Interviewer: A phenylalanine sits amid the strands of this site on a YmaF family protein, the target of a 66-residue helical minibinder.

The target sequence is: MKKRTFSKVTKCRRAQRHDHEFEGSTKLAEEGDDRHNHRFAGVSGPAIKRGSSHVHEIDLTRTDFFGHFHQLKKITTGPAIKVGNGKHVHFVKGATTLADGHVHQFNFATLIDSPLT

The starting binder is: SDEFDEFMRDFEPQAIDLARSMGDRGPEAERMFRDFAREMRRRRGEITPEEAWNRFLRMMMEFMAR

Co-folded model of the target and the binder:
Amino acid sequence: MKKRTFSKVTKCRRAQRHDHEFEGSTKLAEEGDDRHNHRFAGVSGPAIKRGSSHVHEIDLTRTDFFGHFHQLKKITTGPAIKVGNGKHVHFVKGATTLADGHVHQFNFATLIDSPLT
Amino acid sequence: SDEFDEFMRDFEPQAIDLARSMGDRGPEAERMFRDFAREMRRRRGEITPEEAWNRFLRMMMEFMAR
Repeated sequence: MKKRTFSKVTKCRRAQRHDHEFEGSTKLAEEGDDRHNHRFAGVSGPAIKRGSSHVHEIDLTRTDFFGHFHQLKKITTGPAIKVGNGKHVHFVKGATTLADGHVHQFNFATLIDSPLT
Repeated sequence: SDEFDEFMRDFEPQAIDLARSMGDRGPEAERMFRDFAREMRRRRGEITPEEAWNRFLRMMMEFMAR
């Protein structure tokens, strides 16, 4: 069987597409002794054009555990906010997946976009 | 600078909107974020948008951890 190696990307001179690292905590959910939140961290997907600006998708990001876990799944960031030198940041809000009978809301902001020169 | 003014114009409304979406802690967050914006404007010409954003992130993460 003749087999072409997949050892190289045959044509890519473009700069690496930017994305954003992030970390945060969900808001509290439940009541009494069950009241809790979750922590998370991750990296966004690449920029997605939105009008004259762009957004990112955050997907498949699992929270820490408190007997269960949630995910940030298919969350779209807010639009880019310029911080100079061609760099951007984004605010993010939404809700986790349902787990253990509840969801958590979250509000956070990304780190400045990376990698950049 | 125009770059700092543009950043603040885009940043502040969205920061306040985020604060207002924080439920019970929303009023505290909004007060803190408005105070932060006032301080950044006071330091216009002394601080870049990138520095202001990094300070905001640290402040917000500390607030969320309390």

How do they meet?

Designer: Every structure and outcome here is computed, with nothing measured in an assay. That phenylalanine is the target's Phe91, surrounded by Phe11, Gln14, Ala15 and Leu18 from binder helix 1, and Trp53 and Phe56 from helix 3. Nearby, binder Phe7 covers target Ile81 and Val83.

Interviewer: What does Leu18Met do?

Designer: The modelled interface improves, and this variant becomes the reference, the design we build on and compare against. Methionine meets the same target residues as leucine: Phe91, Asn107 and Phe108. The contacts don't explain the gain, though a flexible, unbranched chain may fit the strands more easily.

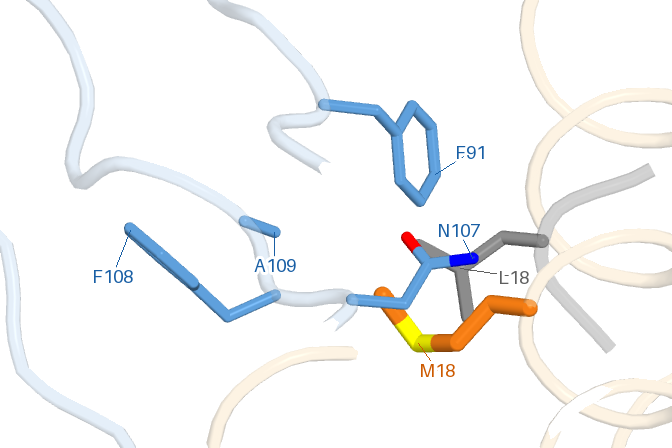
Leu18Met, with the old side chain gray, the new one orange, and target Phe91, Asn107, Phe108 and Ala109 blue. Only one of the repeated predictions is pictured each time, with dashes for its possible hydrogen bonds; a bond that most other predictions lack is treated as absent in the text.

Interviewer: And Ser21Asp, further along helix 1?

Designer: Predicted binding is essentially unchanged, so serine stays. Aspartate keeps the backbone hydrogen bond to target Lys27 and loses the side-chain one, apparently at little cost.

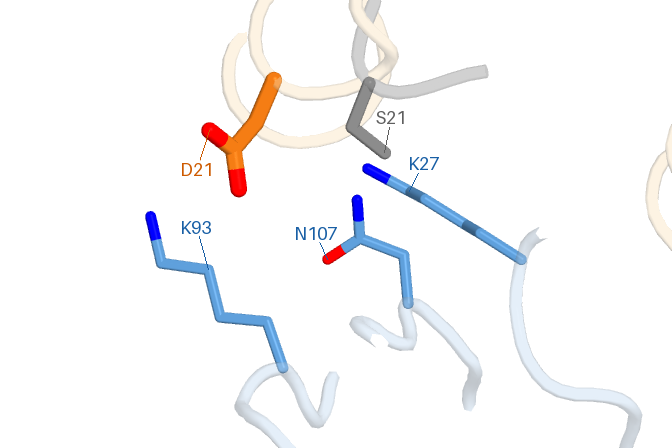
Ser21Asp beside target Lys27, Lys93 and Asn107.

Interviewer: What about Met18Tyr?

Designer: This is expected to be a much weaker binder. Tyrosine stays on target Phe91 but trades Asn107 and Phe108 for Val92, and binder Glu50 loses its salt bridge to target Lys87. The rigid ring may be pushing the binder into a poorer fit.

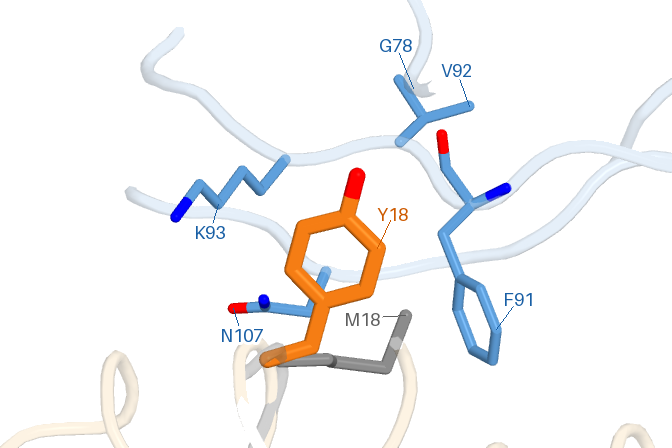
Met18Tyr in overlay, near target Phe91, Val92, Lys93 and Asn107.

Interviewer: Suppose Phe7Trp, Asp10Gln, Met18Phe and Ser21Val come together.

Designer: The modelled interface deteriorates sharply, and the binder has no reliable placement. In the reference, these helix 1 positions reach from target Ile81 and Val83 across Phe91 to Lys27. Bulkier rings could crowd that face, but no single mutation can be blamed.

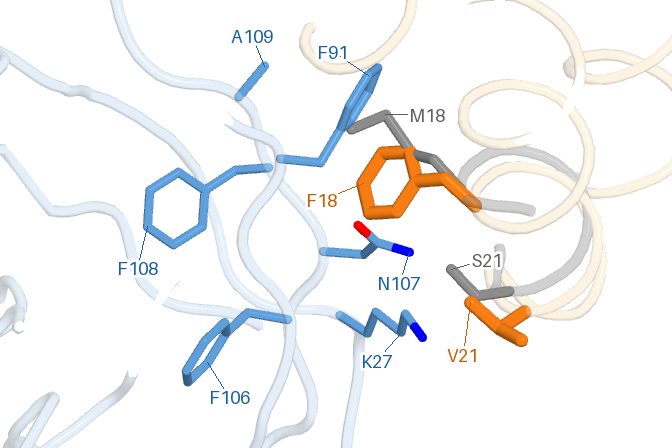
Met18Phe and Ser21Val overlaid near target Lys27, Phe91, Asn107 and Phe108.

Interviewer: How about Phe11Ala, Gln14Thr, Met18Asn and Met64Leu?

Designer: A weaker binder is expected, sitting in a different orientation. Binder positions 11, 14 and 18 all leave target Phe91; Asn18 now meets target Val43, while Leu64 finds target Glu21. Removing so much nonpolar surface from helix 1 plausibly loosens its hold on the ring.

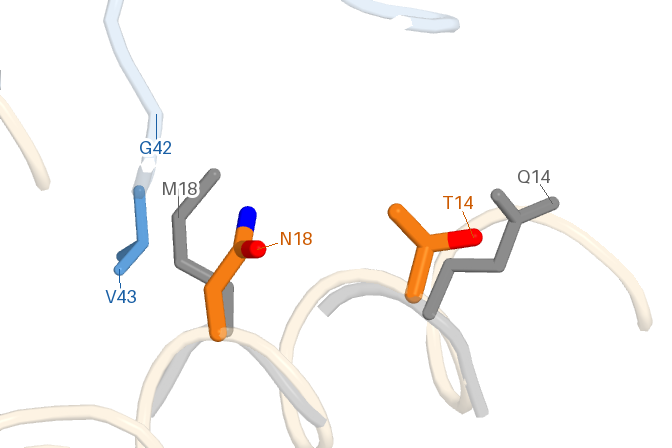
Met18Asn and Gln14Thr in overlay, with target Gly42 and Val43.

Interviewer: What happens with Ser21Trp?

Designer: The modelled interface deteriorates. Tryptophan lies against target Gln105, Phe106 and Asn107 but gives up serine's hydrogen bonds to Lys27. The added packing apparently fails to repay the cost of accommodating a large ring.

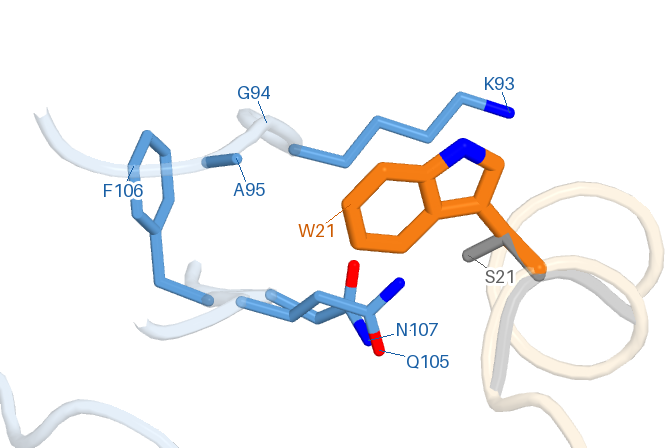
Ser21Trp in overlay, beside target Gln105, Phe106 and Asn107.

Interviewer: And Leu57Gln, on helix 3?

Designer: It is expected to be a stronger binder and becomes the reference. Leucine rests on target Ala109 and Leu111, whereas glutamine has no consistent partner here. Elsewhere, binder Glu6 reaches target Lys82 and binder Gln14 bonds to the backbone of target Pro79, although hydrogen bonds to target Lys27 and Thr110 are lost. The benefit may therefore be indirect, through a resettling of the binder.

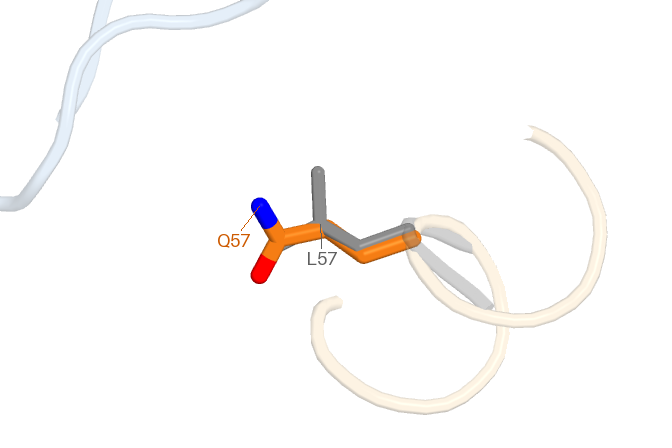
Leu57Gln in overlay, with no target residue near enough to draw.

Interviewer: What does Ala65Glu do?

Designer: The modelled interface deteriorates greatly. Alanine, near the end of helix 3, makes no lasting contact, and glutamate only grazes target Arg39. Helix 3 gains backbone partners in target Ala109 and Thr110, while helix 1 loses its Lys82 contact and Pro79 hydrogen bond. That partial reversal of the previous shift may explain the decline.

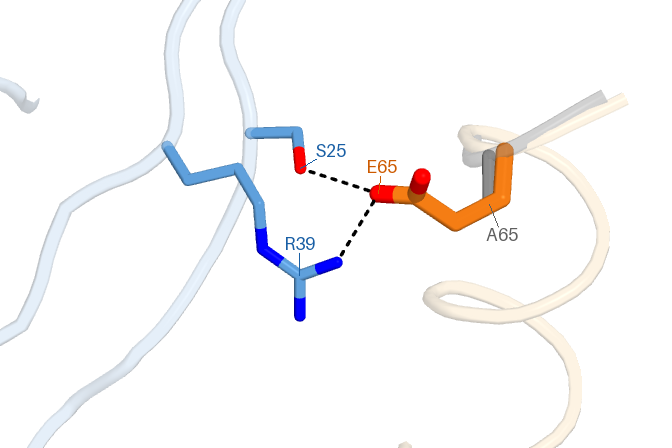
Ala65Glu in overlay, with target Ser25 and Arg39.

Interviewer: Suppose Asp10Gly, Pro13Arg, Ile16Pro and Asn54Arg come together.

Designer: The modelled interface improves, and all four enter the reference. Glycine only brushes target Ile81, where aspartate packs, Arg54 skims target Ile112, and binder positions 13 and 16 remain without steady partners. Meanwhile, binder Glu3 gains target Gly84 and the Asn85 backbone, and Met18 adds target Val92. Moving a proline along helix 1 could reshape it, but no mutation is isolated.

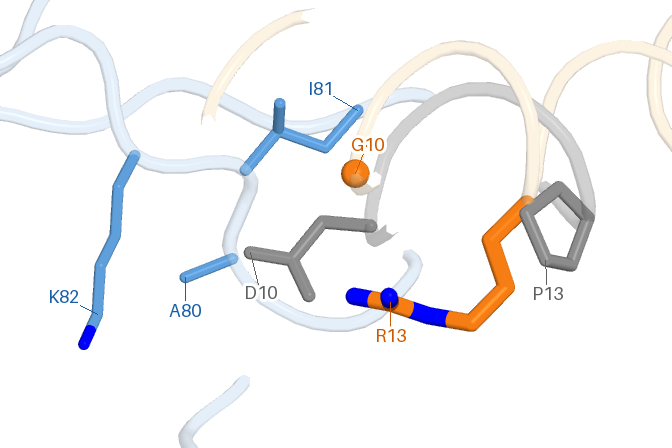
Asp10Gly and Pro13Arg with target Ala80, Ile81 and Lys82.

Interviewer: What does Ser21Asp do in this reference?

Designer: Now a much weaker binder is expected. Serine here hydrogen-bonds to target Asn107; aspartate instead forms a salt bridge with target Lys93 and a backbone bond to Lys27, while binder Asp24 loses its bridge to that same Lys27. A mutation tolerated earlier can become costly, perhaps because serine's partner has changed.

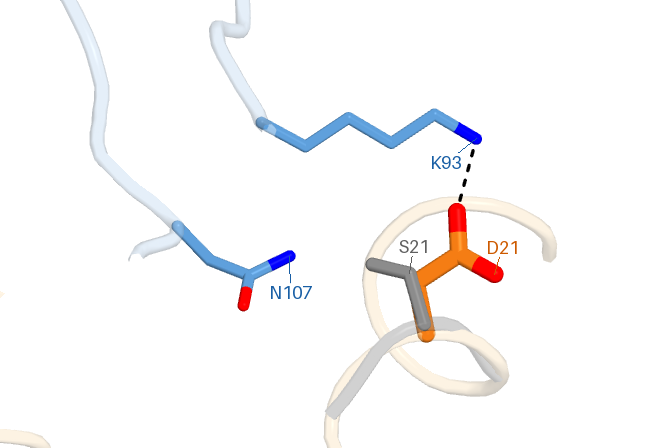
Ser21Asp beside target Lys93 and Asn107.

Interviewer: And Phe7Met?

Designer: The modelled interface deteriorates severely, leaving no dependable bound arrangement. Phenylalanine's flat ring spans target Ile81 and Val83, and a slimmer methionine probably covers those branched side chains less well.

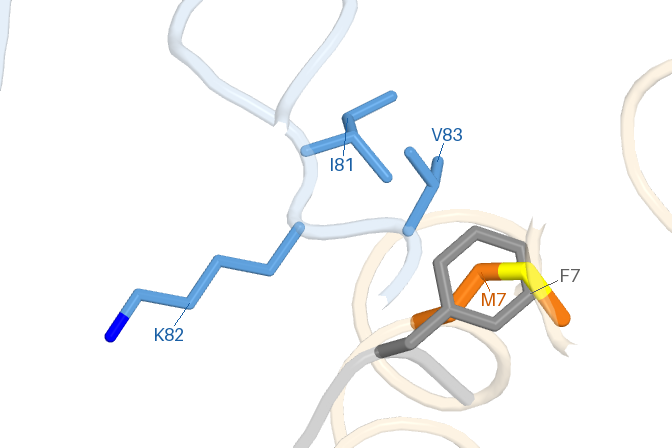
Phe7Met beside target Ile81, Lys82 and Val83.

Interviewer: How does Ser21Arg fare?

Designer: It is expected to bind far more weakly, and its position on the target is uncertain. Serine's short reach suits target Asn107, whereas a long, positive arginine may be both crowded and repelled by nearby target Lys93.

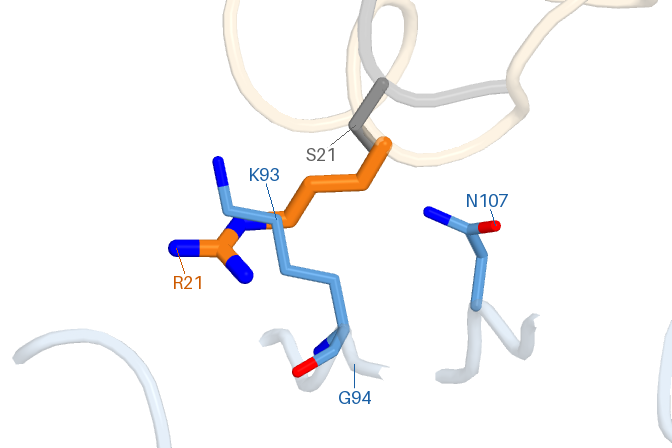
Ser21Arg overlaid near target Lys93, Gly94 and Asn107.

Interviewer: What about Gln14Trp?

Designer: The modelled interface deteriorates steeply, with no trustworthy docking. Glutamine lies against target Pro79, Ile81 and Phe91 while bonding to the Pro79 backbone. Tryptophan likely cannot reproduce that bond in the same space.

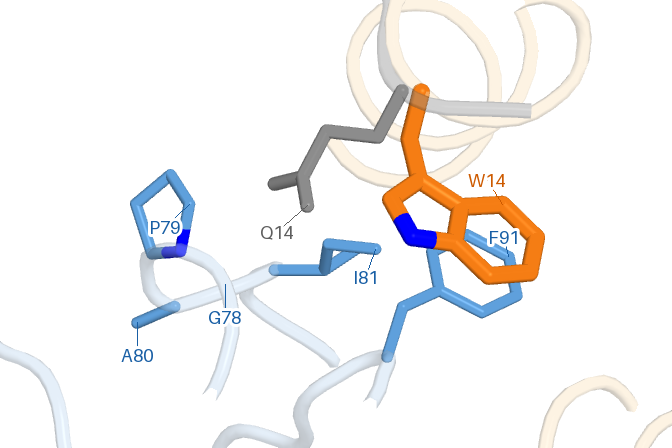
Gln14Trp overlaid near target Pro79, Ile81 and Phe91.

Interviewer: Take Glu6Asp, Phe7Asp, Gly10Ser and Met22Thr.

Designer: A far weaker binder is predicted, with no clear placement. In the reference, Glu6 pairs with target Lys82, Phe7 covers target Ile81 and Val83, and Met22 meets target Lys27 and Asn107. Putting a charge on that nonpolar patch is a plausible cause, though the mutations can't be separated.

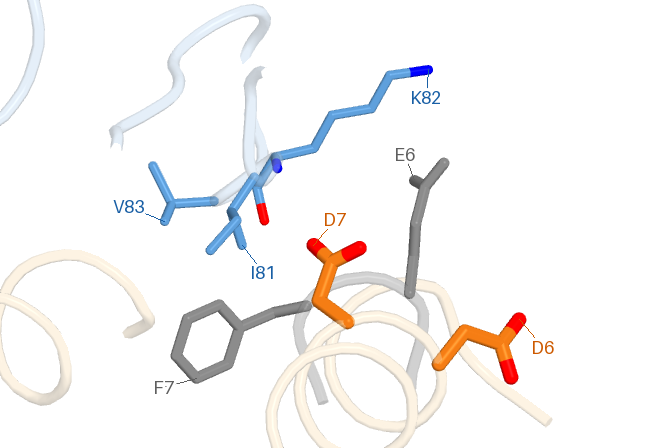
Phe7Asp and Glu6Asp overlaid near target Ile81, Lys82 and Val83.

Interviewer: And Phe11Trp, Gln14Ala, Glu50Asp and Arg66Lys?

Designer: The modelled interface deteriorates drastically, and the new contacts can't be read with confidence. The variant alters side chains that flank target Phe91, removes the amide that bonds to target Pro79, and shortens the glutamate lying on target Val83 and Ile112. Any of these could contribute.

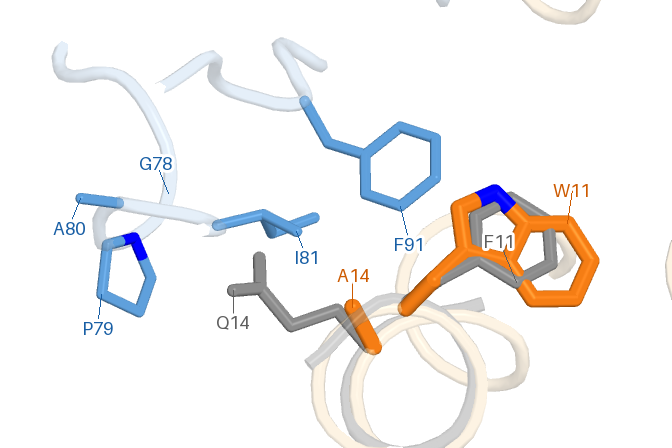
Gln14Ala and Phe11Trp overlaid near target Pro79, Ile81 and Phe91.

Interviewer: What of Phe7Tyr, Gln14Ser, Asp24Glu and Met64Trp?

Designer: This too is expected to be a much weaker binder, without a settled position. Tyrosine brings a hydroxyl toward target Ile81 and Val83, and serine is probably too short to reach Pro79. Binder Asp24 and Met64 both meet target Lys27 in the reference, so that region changes as well and the cause stays unresolved.

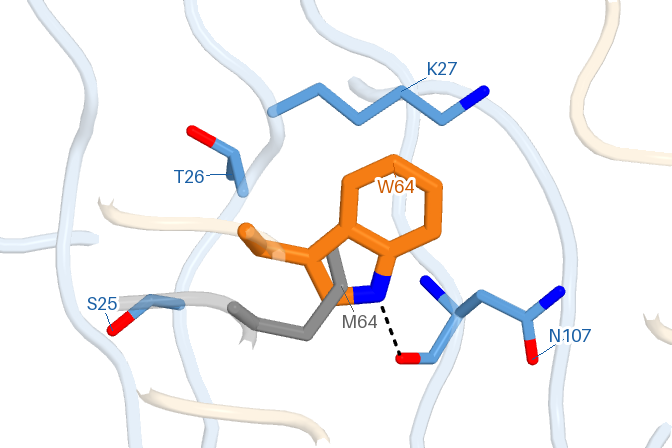
Met64Trp with target Ser25, Thr26, Lys27 and Asn107.

Interviewer: How about Met18Phe, Ser21Asp, Glu62Asp and Ala65Glu?

Designer: The modelled interface deteriorates heavily. Phe18 keeps most of methionine's partners, and binder positions 62 and 65 hardly engage the target. Asp21 again swaps target Asn107 for Lys93, and binder Asp24 again loses its salt bridge. Ser21Asp and Ala65Glu can each be harmful alone, so phenylalanine need not be responsible.

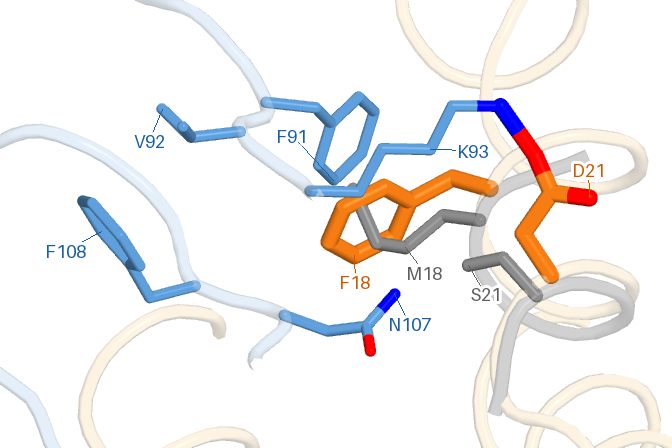
Met18Phe and Ser21Asp with target Phe91, Lys93, Asn107 and Phe108.

Interviewer: And Glu6Asn, Ala15Pro, Asp17His and Phe56Leu?

Designer: Much weaker binding is expected, and no convincing complex emerges. The variant removes the acids paired with target Lys82 and Lys93, takes a ring away from target Phe91 and Ala109, and adds a proline that may distort helix 1. Their separate effects are unknown.

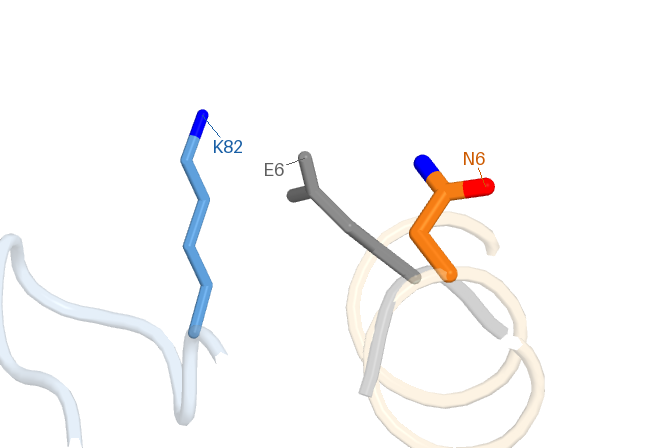
Glu6Asn overlaid near target Lys82.

Interviewer: Which design comes out best overall?

Designer: The one carrying Asp10Gly, Pro13Arg, Ile16Pro, Leu18Met, Asn54Arg and Leu57Gln. It is expected to be a much stronger binder than the start, and its interface is confidently modelled.

Its sequence is: SDEFDEFMRGFERQAPDMARSMGDRGPEAERMFRDFAREMRRRRGEITPEEAWRRFQRMMMEFMAR

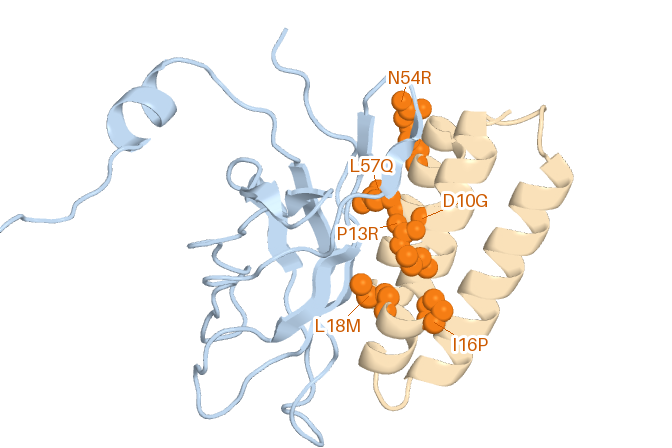
The final complex, with the target pale blue, the binder pale orange, and side chains that differ from the start as orange spheres.

Interviewer: So what does this target want from a binder?

Designer: The predictions favor a nonpolar enclosure for target Phe91, built from binder Phe11, Trp53, Phe56 and a flexible Met18. They favor phenylalanine at binder position 7 over target Ile81 and Val83, glutamine at 14 to reach the Pro79 backbone, and a small, neutral serine at 21 beside Asn107. At 57 they prefer glutamine to leucine, and in the final complex it does rest on target Ala109 and Leu111. Around this core, binder Glu6, Asp17 and Asp24 pair with target Lys82, Lys93 and Lys27, respectively.

On the binder, they disfavor methionine at 7, tryptophan at 14, tyrosine at 18, bulk or charge at 21, and glutamate at 65. An added ring or salt bridge is best judged by what it displaces across the whole modelled interface.